How does a binder grip a site built mostly from loops? On this L-dopachrome isomerase from Flavonifractor, greasy side chains lie beside positive charges and exposed backbone, so a partner has to cover nonpolar surface without leaving polar groups unpaired. The binder here is a nanobody. All structures and binding outcomes below are computed, not measured, and may be mistaken.

Target sequence: MPCIVMYTNVEVPKEKAEELKKALVVSWEKLPGKSERWLMTTIRDNTTMFFGGKDTPAAFVNFKILGSLGRENCEILNEEFLTDVSQVLGIQKERIFVAHDECPSWGWVKN

Starting nanobody: QVQLQESGGGLVQAGGSLRVSCAASGRPVSNLSMAWFRQAPGKEREFLAAMLMPGEKEYGDSVRGRFTISRDYAKNSVDLQLDGLRPEDTAVYYCAATDQFYDEPKEEYFDYWGQGTQVTVSS

Residues are numbered sequentially along each chain, not by an antibody scheme. Every replacement is in the nanobody, whose binding loops are CDR1, CDR2 and CDR3. Each round modifies the current lead, initially the starting design, and is compared with it.

Round 1 tests Glu56Lys/Asp99Leu, and the variant's predicted binding underperforms the current lead. In the lead, Glu56 of CDR2 forms a salt bridge with target Arg37 and rests on target Trp38, while Asp99 of CDR3 hydrogen-bonds through its backbone to target Ser68. The variant cannot be placed reliably on the target. Lysine facing arginine could turn attraction into repulsion, though the leucine may share the blame.

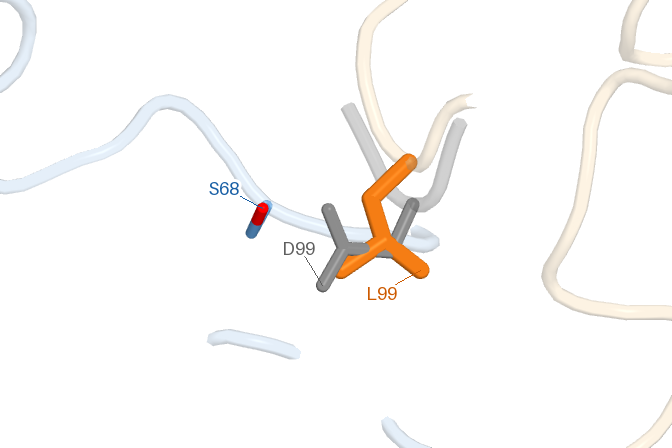
Asp99Leu near target Ser68, with the variant overlaid on the earlier design's pose; in close-ups the old side chain is gray, the new one orange and target residues blue. Only one of the repeated predictions is pictured each time, with dashes for its possible hydrogen bonds; a bond that most other predictions lack is treated as absent in the text.

Round 2 makes Pro54Gly, which is expected to gain affinity. This CDR2 proline lies against target Met1 and Trp38. Glycine gives up that packing but keeps a backbone hydrogen bond to target Trp108. In CDR3, Phe101 now reaches target Trp28, while Glu104 leaves target Gly33. Removing proline's rigid ring may let the loops settle more comfortably. The variant becomes the lead.

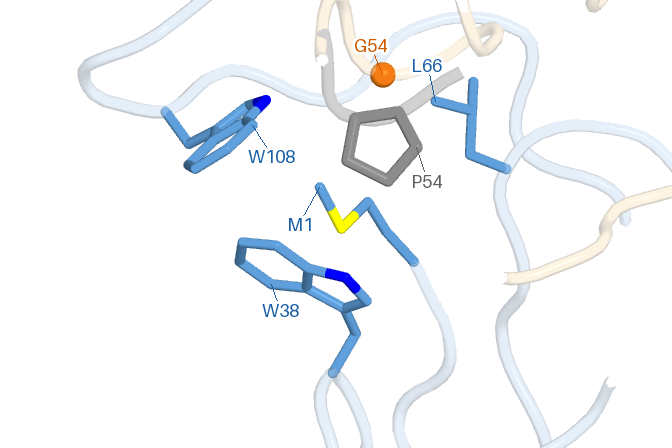
Pro54Gly with target Met1, Trp38, Leu66 and Trp108.

For Arg27Lys/Phe101Trp, in round 3, the modelled interface binds better. Position 27 in CDR1 has no lasting target contact with either side chain. Phe101 occupies a largely nonpolar pocket lined by target Met1, Pro2, Trp28, Lys34 and Ile65, with its backbone hydrogen-bonded to target Lys34 and Ser68. Tryptophan preserves all this and also reaches target Trp38. Fuller packing by the larger ring is the likely explanation, although the replacements are not separated. Both are carried forward.

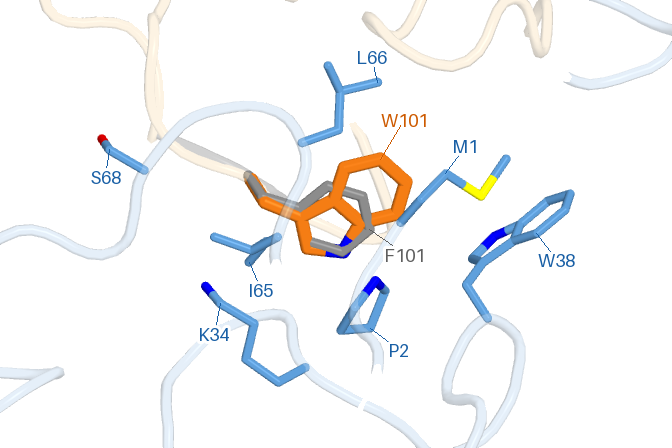
Phe101Trp among target Met1, Pro2, Lys34, Trp38, Ile65, Leu66 and Ser68.

With Gln100Ser in place, the round 4 binder is predicted to underperform the current lead by a wide margin. Gln100 in CDR3 lies along target Ser68 and Leu69, and with serine no dependable binding arrangement emerges. Serine is also polar but much shorter, which suggests that reach matters here.

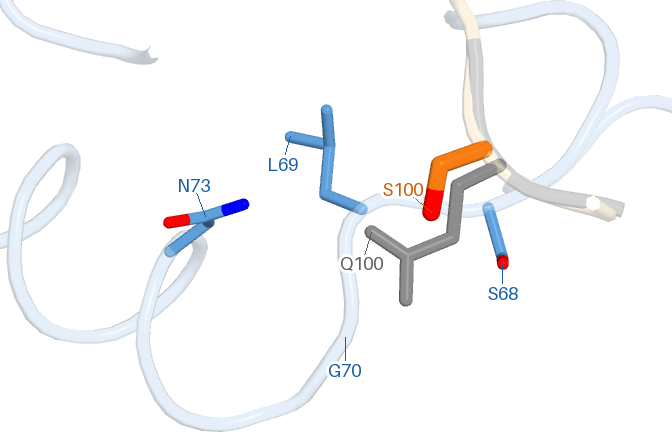
Gln100Ser with target Ser68, Leu69, Gly70 and Asn73.

Round 5 sets Gly55Lys/Tyr102Trp against the current lead, and its computed binding is far inferior. Gly55 in CDR2 only grazes target Lys110, and Tyr102 in CDR3 covers target Pro32. The variant's position on the target is uncertain. A lysine near another lysine could be repelled, or the bigger ring could fit poorly; this round cannot distinguish the two.

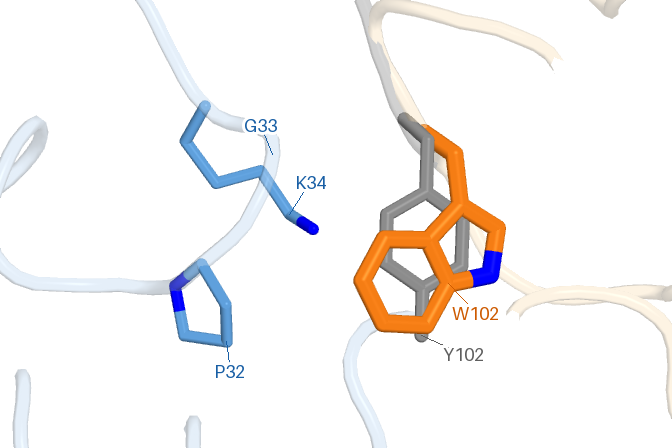
Tyr102Trp beside target Pro32, Gly33 and Lys34.

In round 6, the Tyr102Asp variant's predicted binding falls far short of the current lead, and no trustworthy complex results. Aromatic rings stack well on proline, whereas a small carboxylate offers little surface and is costly to remove from water. Losing the ring over target Pro32 plausibly explains the drop.

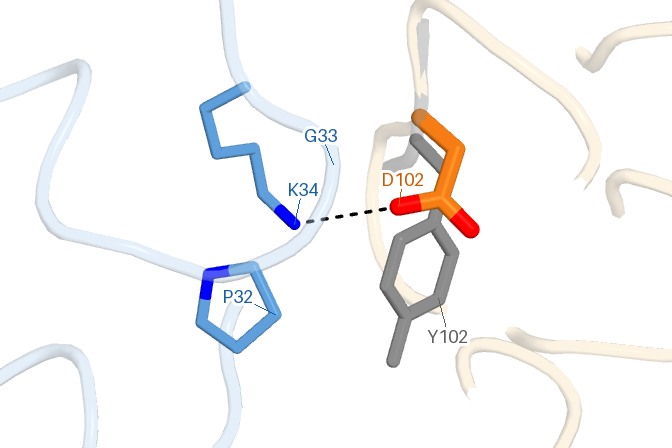
Tyr102Asp beside target Pro32, Gly33 and Lys34.

Round 7 brings Met53Phe/Asp99Ser, which is expected to lose affinity. Phenylalanine in CDR2 sits on target Leu66 and Gly67 just as methionine does, and Ser99 retains the backbone hydrogen bonds to target Ser68. The lead's salt bridge from Glu56 to target Lys110 disappears, but contacts at the replaced positions do not explain the result.

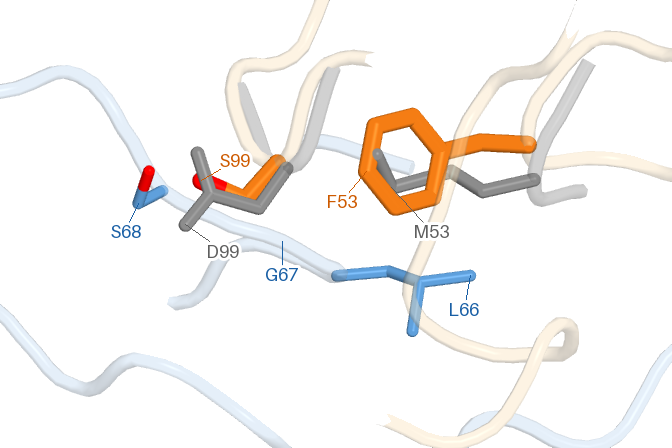
Met53Phe/Asp99Ser with target Leu66, Gly67 and Ser68.

For Trp101Tyr/Asp103Ser, in round 8, the modelled interface binds worse. Tyrosine stays in the pocket but no longer reaches target Trp38. Asp103 in CDR3 hydrogen-bonds to target Gly33 and Ser35 and also touches Trp38; serine still bonds to that loop but loses the tryptophan. Glu56 gains contacts with target Trp38 and Trp108 while losing its salt bridges, and Asn31 of CDR1 stops packing against target Pro104. Smaller side chains and lost charge pairing may both contribute.

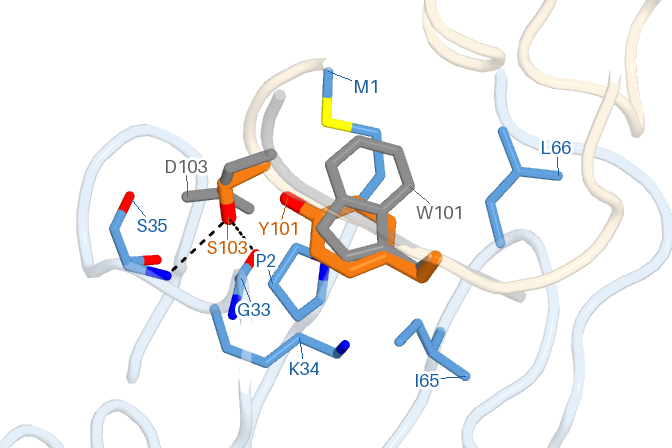
Trp101Tyr/Asp103Ser with target Met1, Pro2, Gly33, Lys34, Ser35, Ile65 and Leu66.

With Tyr102Trp/Tyr109His in place, the round 9 binder appears in the model to underperform the current lead. Trp102 covers target Pro32 and extends to Gly33. Tyr109 in CDR3 touches that glycine and hydrogen-bonds to its backbone, but the shorter histidine makes no stable target contact. The Glu56 bridge to target Lys110 also goes. Since Trp102 can be accommodated here, Lys55 becomes the stronger suspect in round 5.

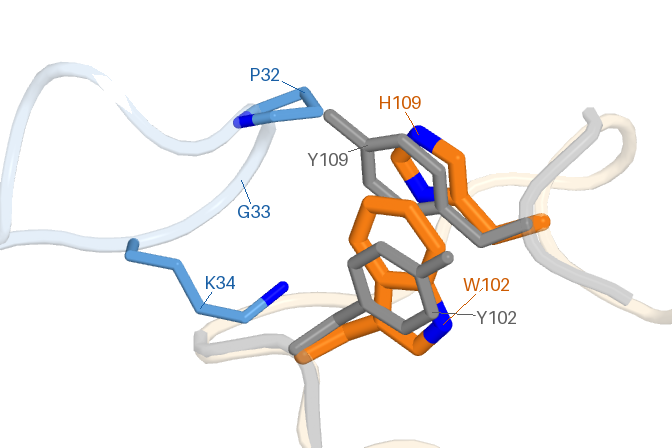
Tyr102Trp/Tyr109His with target Pro32, Gly33 and Lys34.

Round 10 compares Asp99Ser/Gln100Ser with the current lead, and its computed binding is much weaker. These neighbors normally hold target Ser68 and Leu69, but the variant finds no clear binding mode. Gln100Ser alone has the same effect, so shortening position 100 is probably enough to account for it.

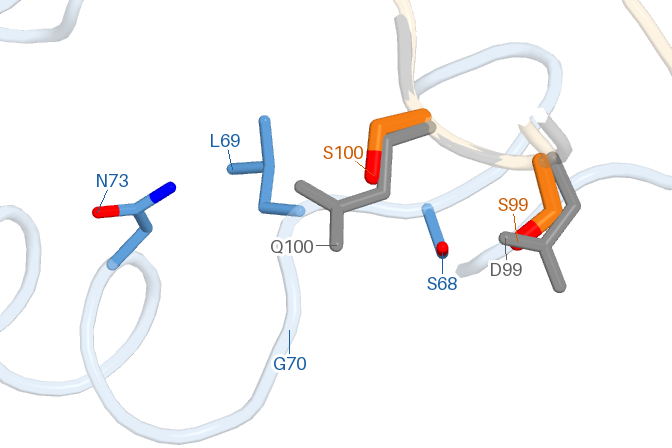
Asp99Ser/Gln100Ser with target Ser68, Leu69, Gly70 and Asn73.

In round 11, the Glu56Pro/Tyr109Val variant's predicted binding greatly underperforms the current lead, and its placement is unresolved. Proline cannot form the glutamate's salt bridges to target Arg37 and Lys110, and it constrains the backbone. Valine lacks tyrosine's reach and hydroxyl for engaging target Gly33. Either loss could be responsible.

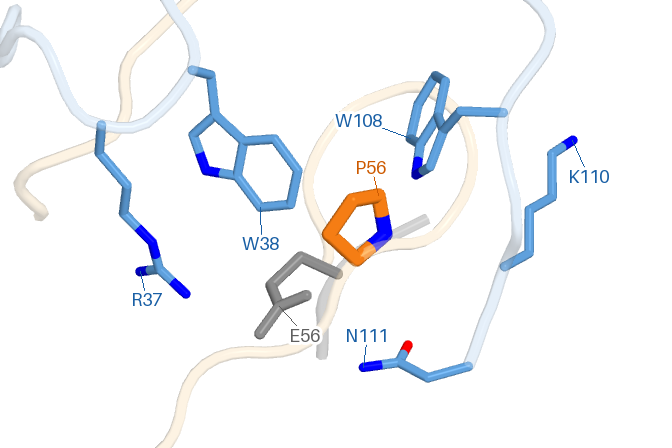
Glu56Pro with target Arg37, Trp38, Trp108, Lys110 and Asn111.

Round 12 introduces Asp103Leu/Tyr109Asn, which is expected to lose much of its affinity. Both original residues hydrogen-bond to the target loop running from Gly33 to Ser35, and the variant cannot be positioned with any certainty. Leucine is close to aspartate in shape, but its side chain accepts no hydrogen bonds, so it may leave the loop's polar groups unpaired. Asparagine may also be too short to stand in for tyrosine.

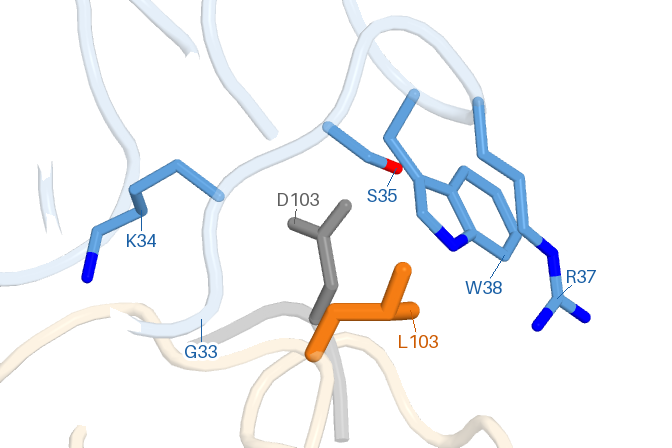
Asp103Leu with target Gly33, Lys34, Ser35, Arg37 and Trp38.

For Met53Ser/Asp99Asn, in round 13, the modelled interface binds far worse, with no reliable geometry. Serine is a small, polar substitute for the methionine covering target Leu66 and Gly67. Asparagine could in principle keep the backbone bonds to target Ser68, so lost nonpolar cover is a reasonable guess. However, every variant that replaces Asp99 has fared worse, and its charge may matter too.

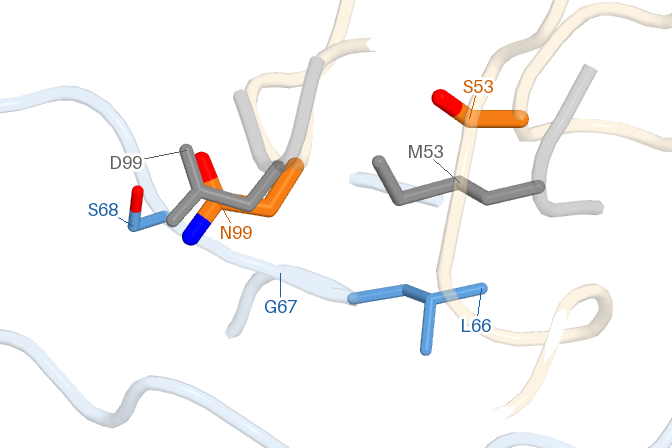
Met53Ser/Asp99Asn with target Leu66, Gly67 and Ser68.

With Gly54Val/Glu104Met in place, the round 14 binder is predicted to outbind the current lead. Gly54 merely brushes the target, whereas valine packs against target Trp38 and Trp108. Glu104 has no persistent partner, whereas methionine settles on target Gly33. Trp101 also gains target Leu66, and Asp103 fits against target Ser35. Both replacements add nonpolar contact where there was little, so either may help. This variant takes over as lead.

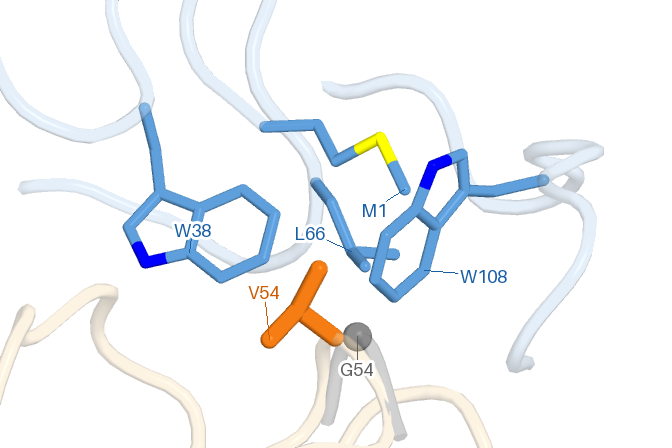
Gly54Val with target Met1, Trp38, Leu66 and Trp108.

Round 15 sets Val54Pro/Trp101Phe against the current lead, and its computed binding is far inferior. Both replacements restore starting residues. Proline touches target Met1 and Trp38 but not Trp108, phenylalanine misses target Leu66, and Asn31 again loses its packing on target Pro104. These changes look modest for so large a drop, but the direction agrees with rounds 2 and 3.

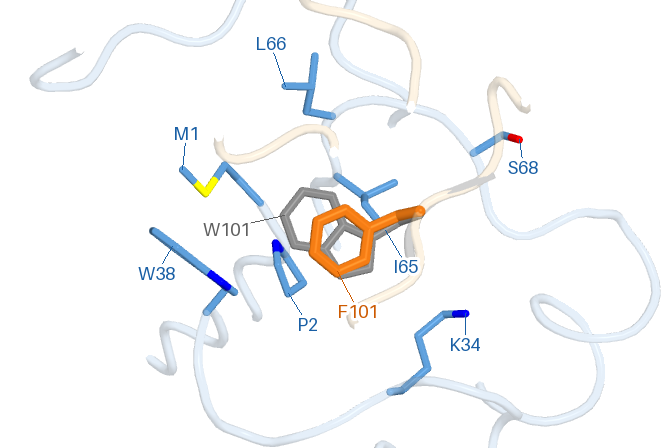
Trp101Phe among target Met1, Pro2, Lys34, Trp38, Ile65, Leu66 and Ser68.

In round 16, the Gln100Glu/Asp103Glu variant's predicted binding outperforms the current lead. Glu100 keeps glutamine's length and its contact with target Leu69, adding a salt bridge to target Lys34 and a hydrogen bond to target Asn73. Glu103 reproduces aspartate's contacts, including the bonds to target Gly33 and Ser35. Val54 loses target Trp108, and Tyr109 no longer packs against target Gly33. The new charge pair is an appealing explanation, though neither replacement is tested alone. Both enter the lead.

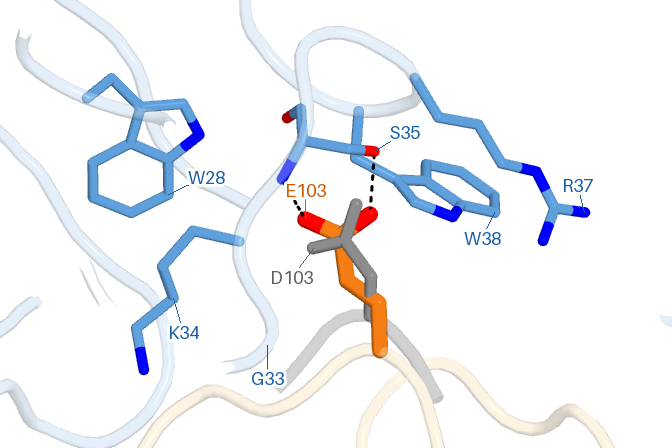
Asp103Glu with target Trp28, Gly33, Lys34, Ser35, Arg37 and Trp38.

Round 17 tests Glu56Arg/Glu103Asp, which is expected to lose affinity sharply. Arg56 lies against target Arg37, putting like charges together where there was a salt bridge. Asp103 still bonds to target Gly33 and Ser35, but loses the bond to the Ser35 backbone and the packing on target Lys34 and Trp38. Because earlier leads tolerate aspartate here, repulsion is the likelier main cause, echoing round 1.

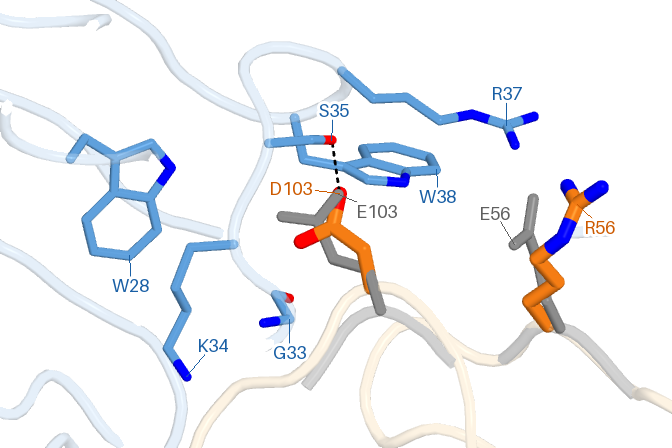
Glu56Arg/Glu103Asp with target Trp28, Gly33, Lys34, Ser35, Arg37 and Trp38.

For Asn31Met/Glu100Leu, in round 18, the modelled interface binds worse. Methionine touches target Pro104 but lacks asparagine's hydrogen bond to its backbone. Leucine lies on target Ser68 and Leu69 but forfeits the polar links to target Lys34 and Asn73, and Asp99 loses some of its hydrogen bonding to target Ser68. At these positions, packing alone apparently does not make up for lost polar partners.

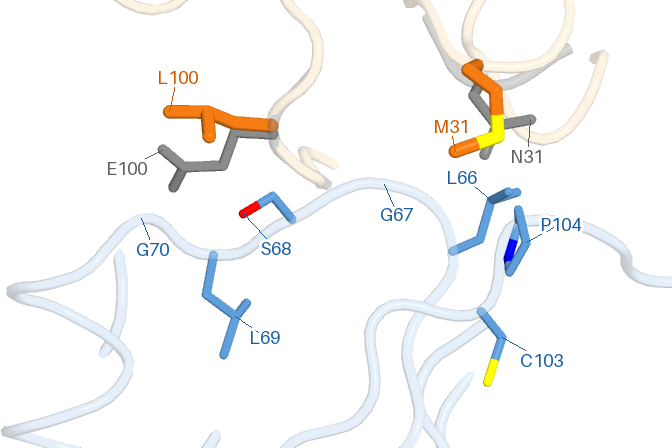
Asn31Met/Glu100Leu with target Leu66, Gly67, Ser68, Leu69, Gly70, Cys103 and Pro104.

The best design is therefore the lead from round 16, which differs from the start by Arg27Lys/Pro54Val/Gln100Glu/Phe101Trp/Asp103Glu/Glu104Met. It is predicted to bind far better than the starting nanobody, and its interface is modelled with confidence.

Final nanobody: QVQLQESGGGLVQAGGSLRVSCAASGKPVSNLSMAWFRQAPGKEREFLAAMLMVGEKEYGDSVRGRFTISRDYAKNSVDLQLDGLRPEDTAVYYCAATDEWYEMPKEEYFDYWGQGTQVTVSS

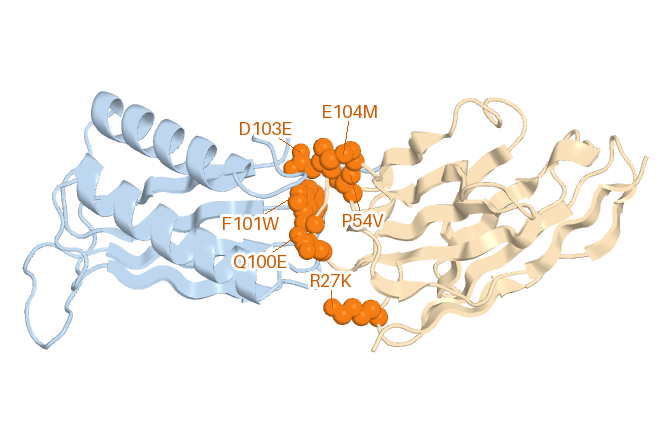
The whole final complex, with the target pale blue, the binder pale orange and side chains that differ from the start shown as orange spheres.

Against this target, the predictions favor an interface carried mainly by nanobody positions 99 to 104. Tryptophan at 101 fills the pocket around target Met1, Pro2, Trp28, Trp38 and Ile65, while the backbone at 99 and 101 pairs with target Ser68. Position 100 suits a long, polar side chain, with glutamate reaching target Lys34 and Asn73. Position 102 wants an aromatic ring over target Pro32, and 103 an acid facing target Ser35. Around this core, the favored design has methionine at 53 and 104 and valine at 54 for nonpolar cover, glutamate at 56 opposite target Arg37, and asparagine at 31 for the backbone of target Pro104.

The clearest predicted liabilities are serine at 100 and aspartate at 102, each tested alone, along with proline at 54, where glycine does better. Paired replacements also caution against positive charge at 55 or 56, a small polar residue at 53, purely nonpolar side chains at 31, 100 or 103, and giving up Asp99 or Tyr109.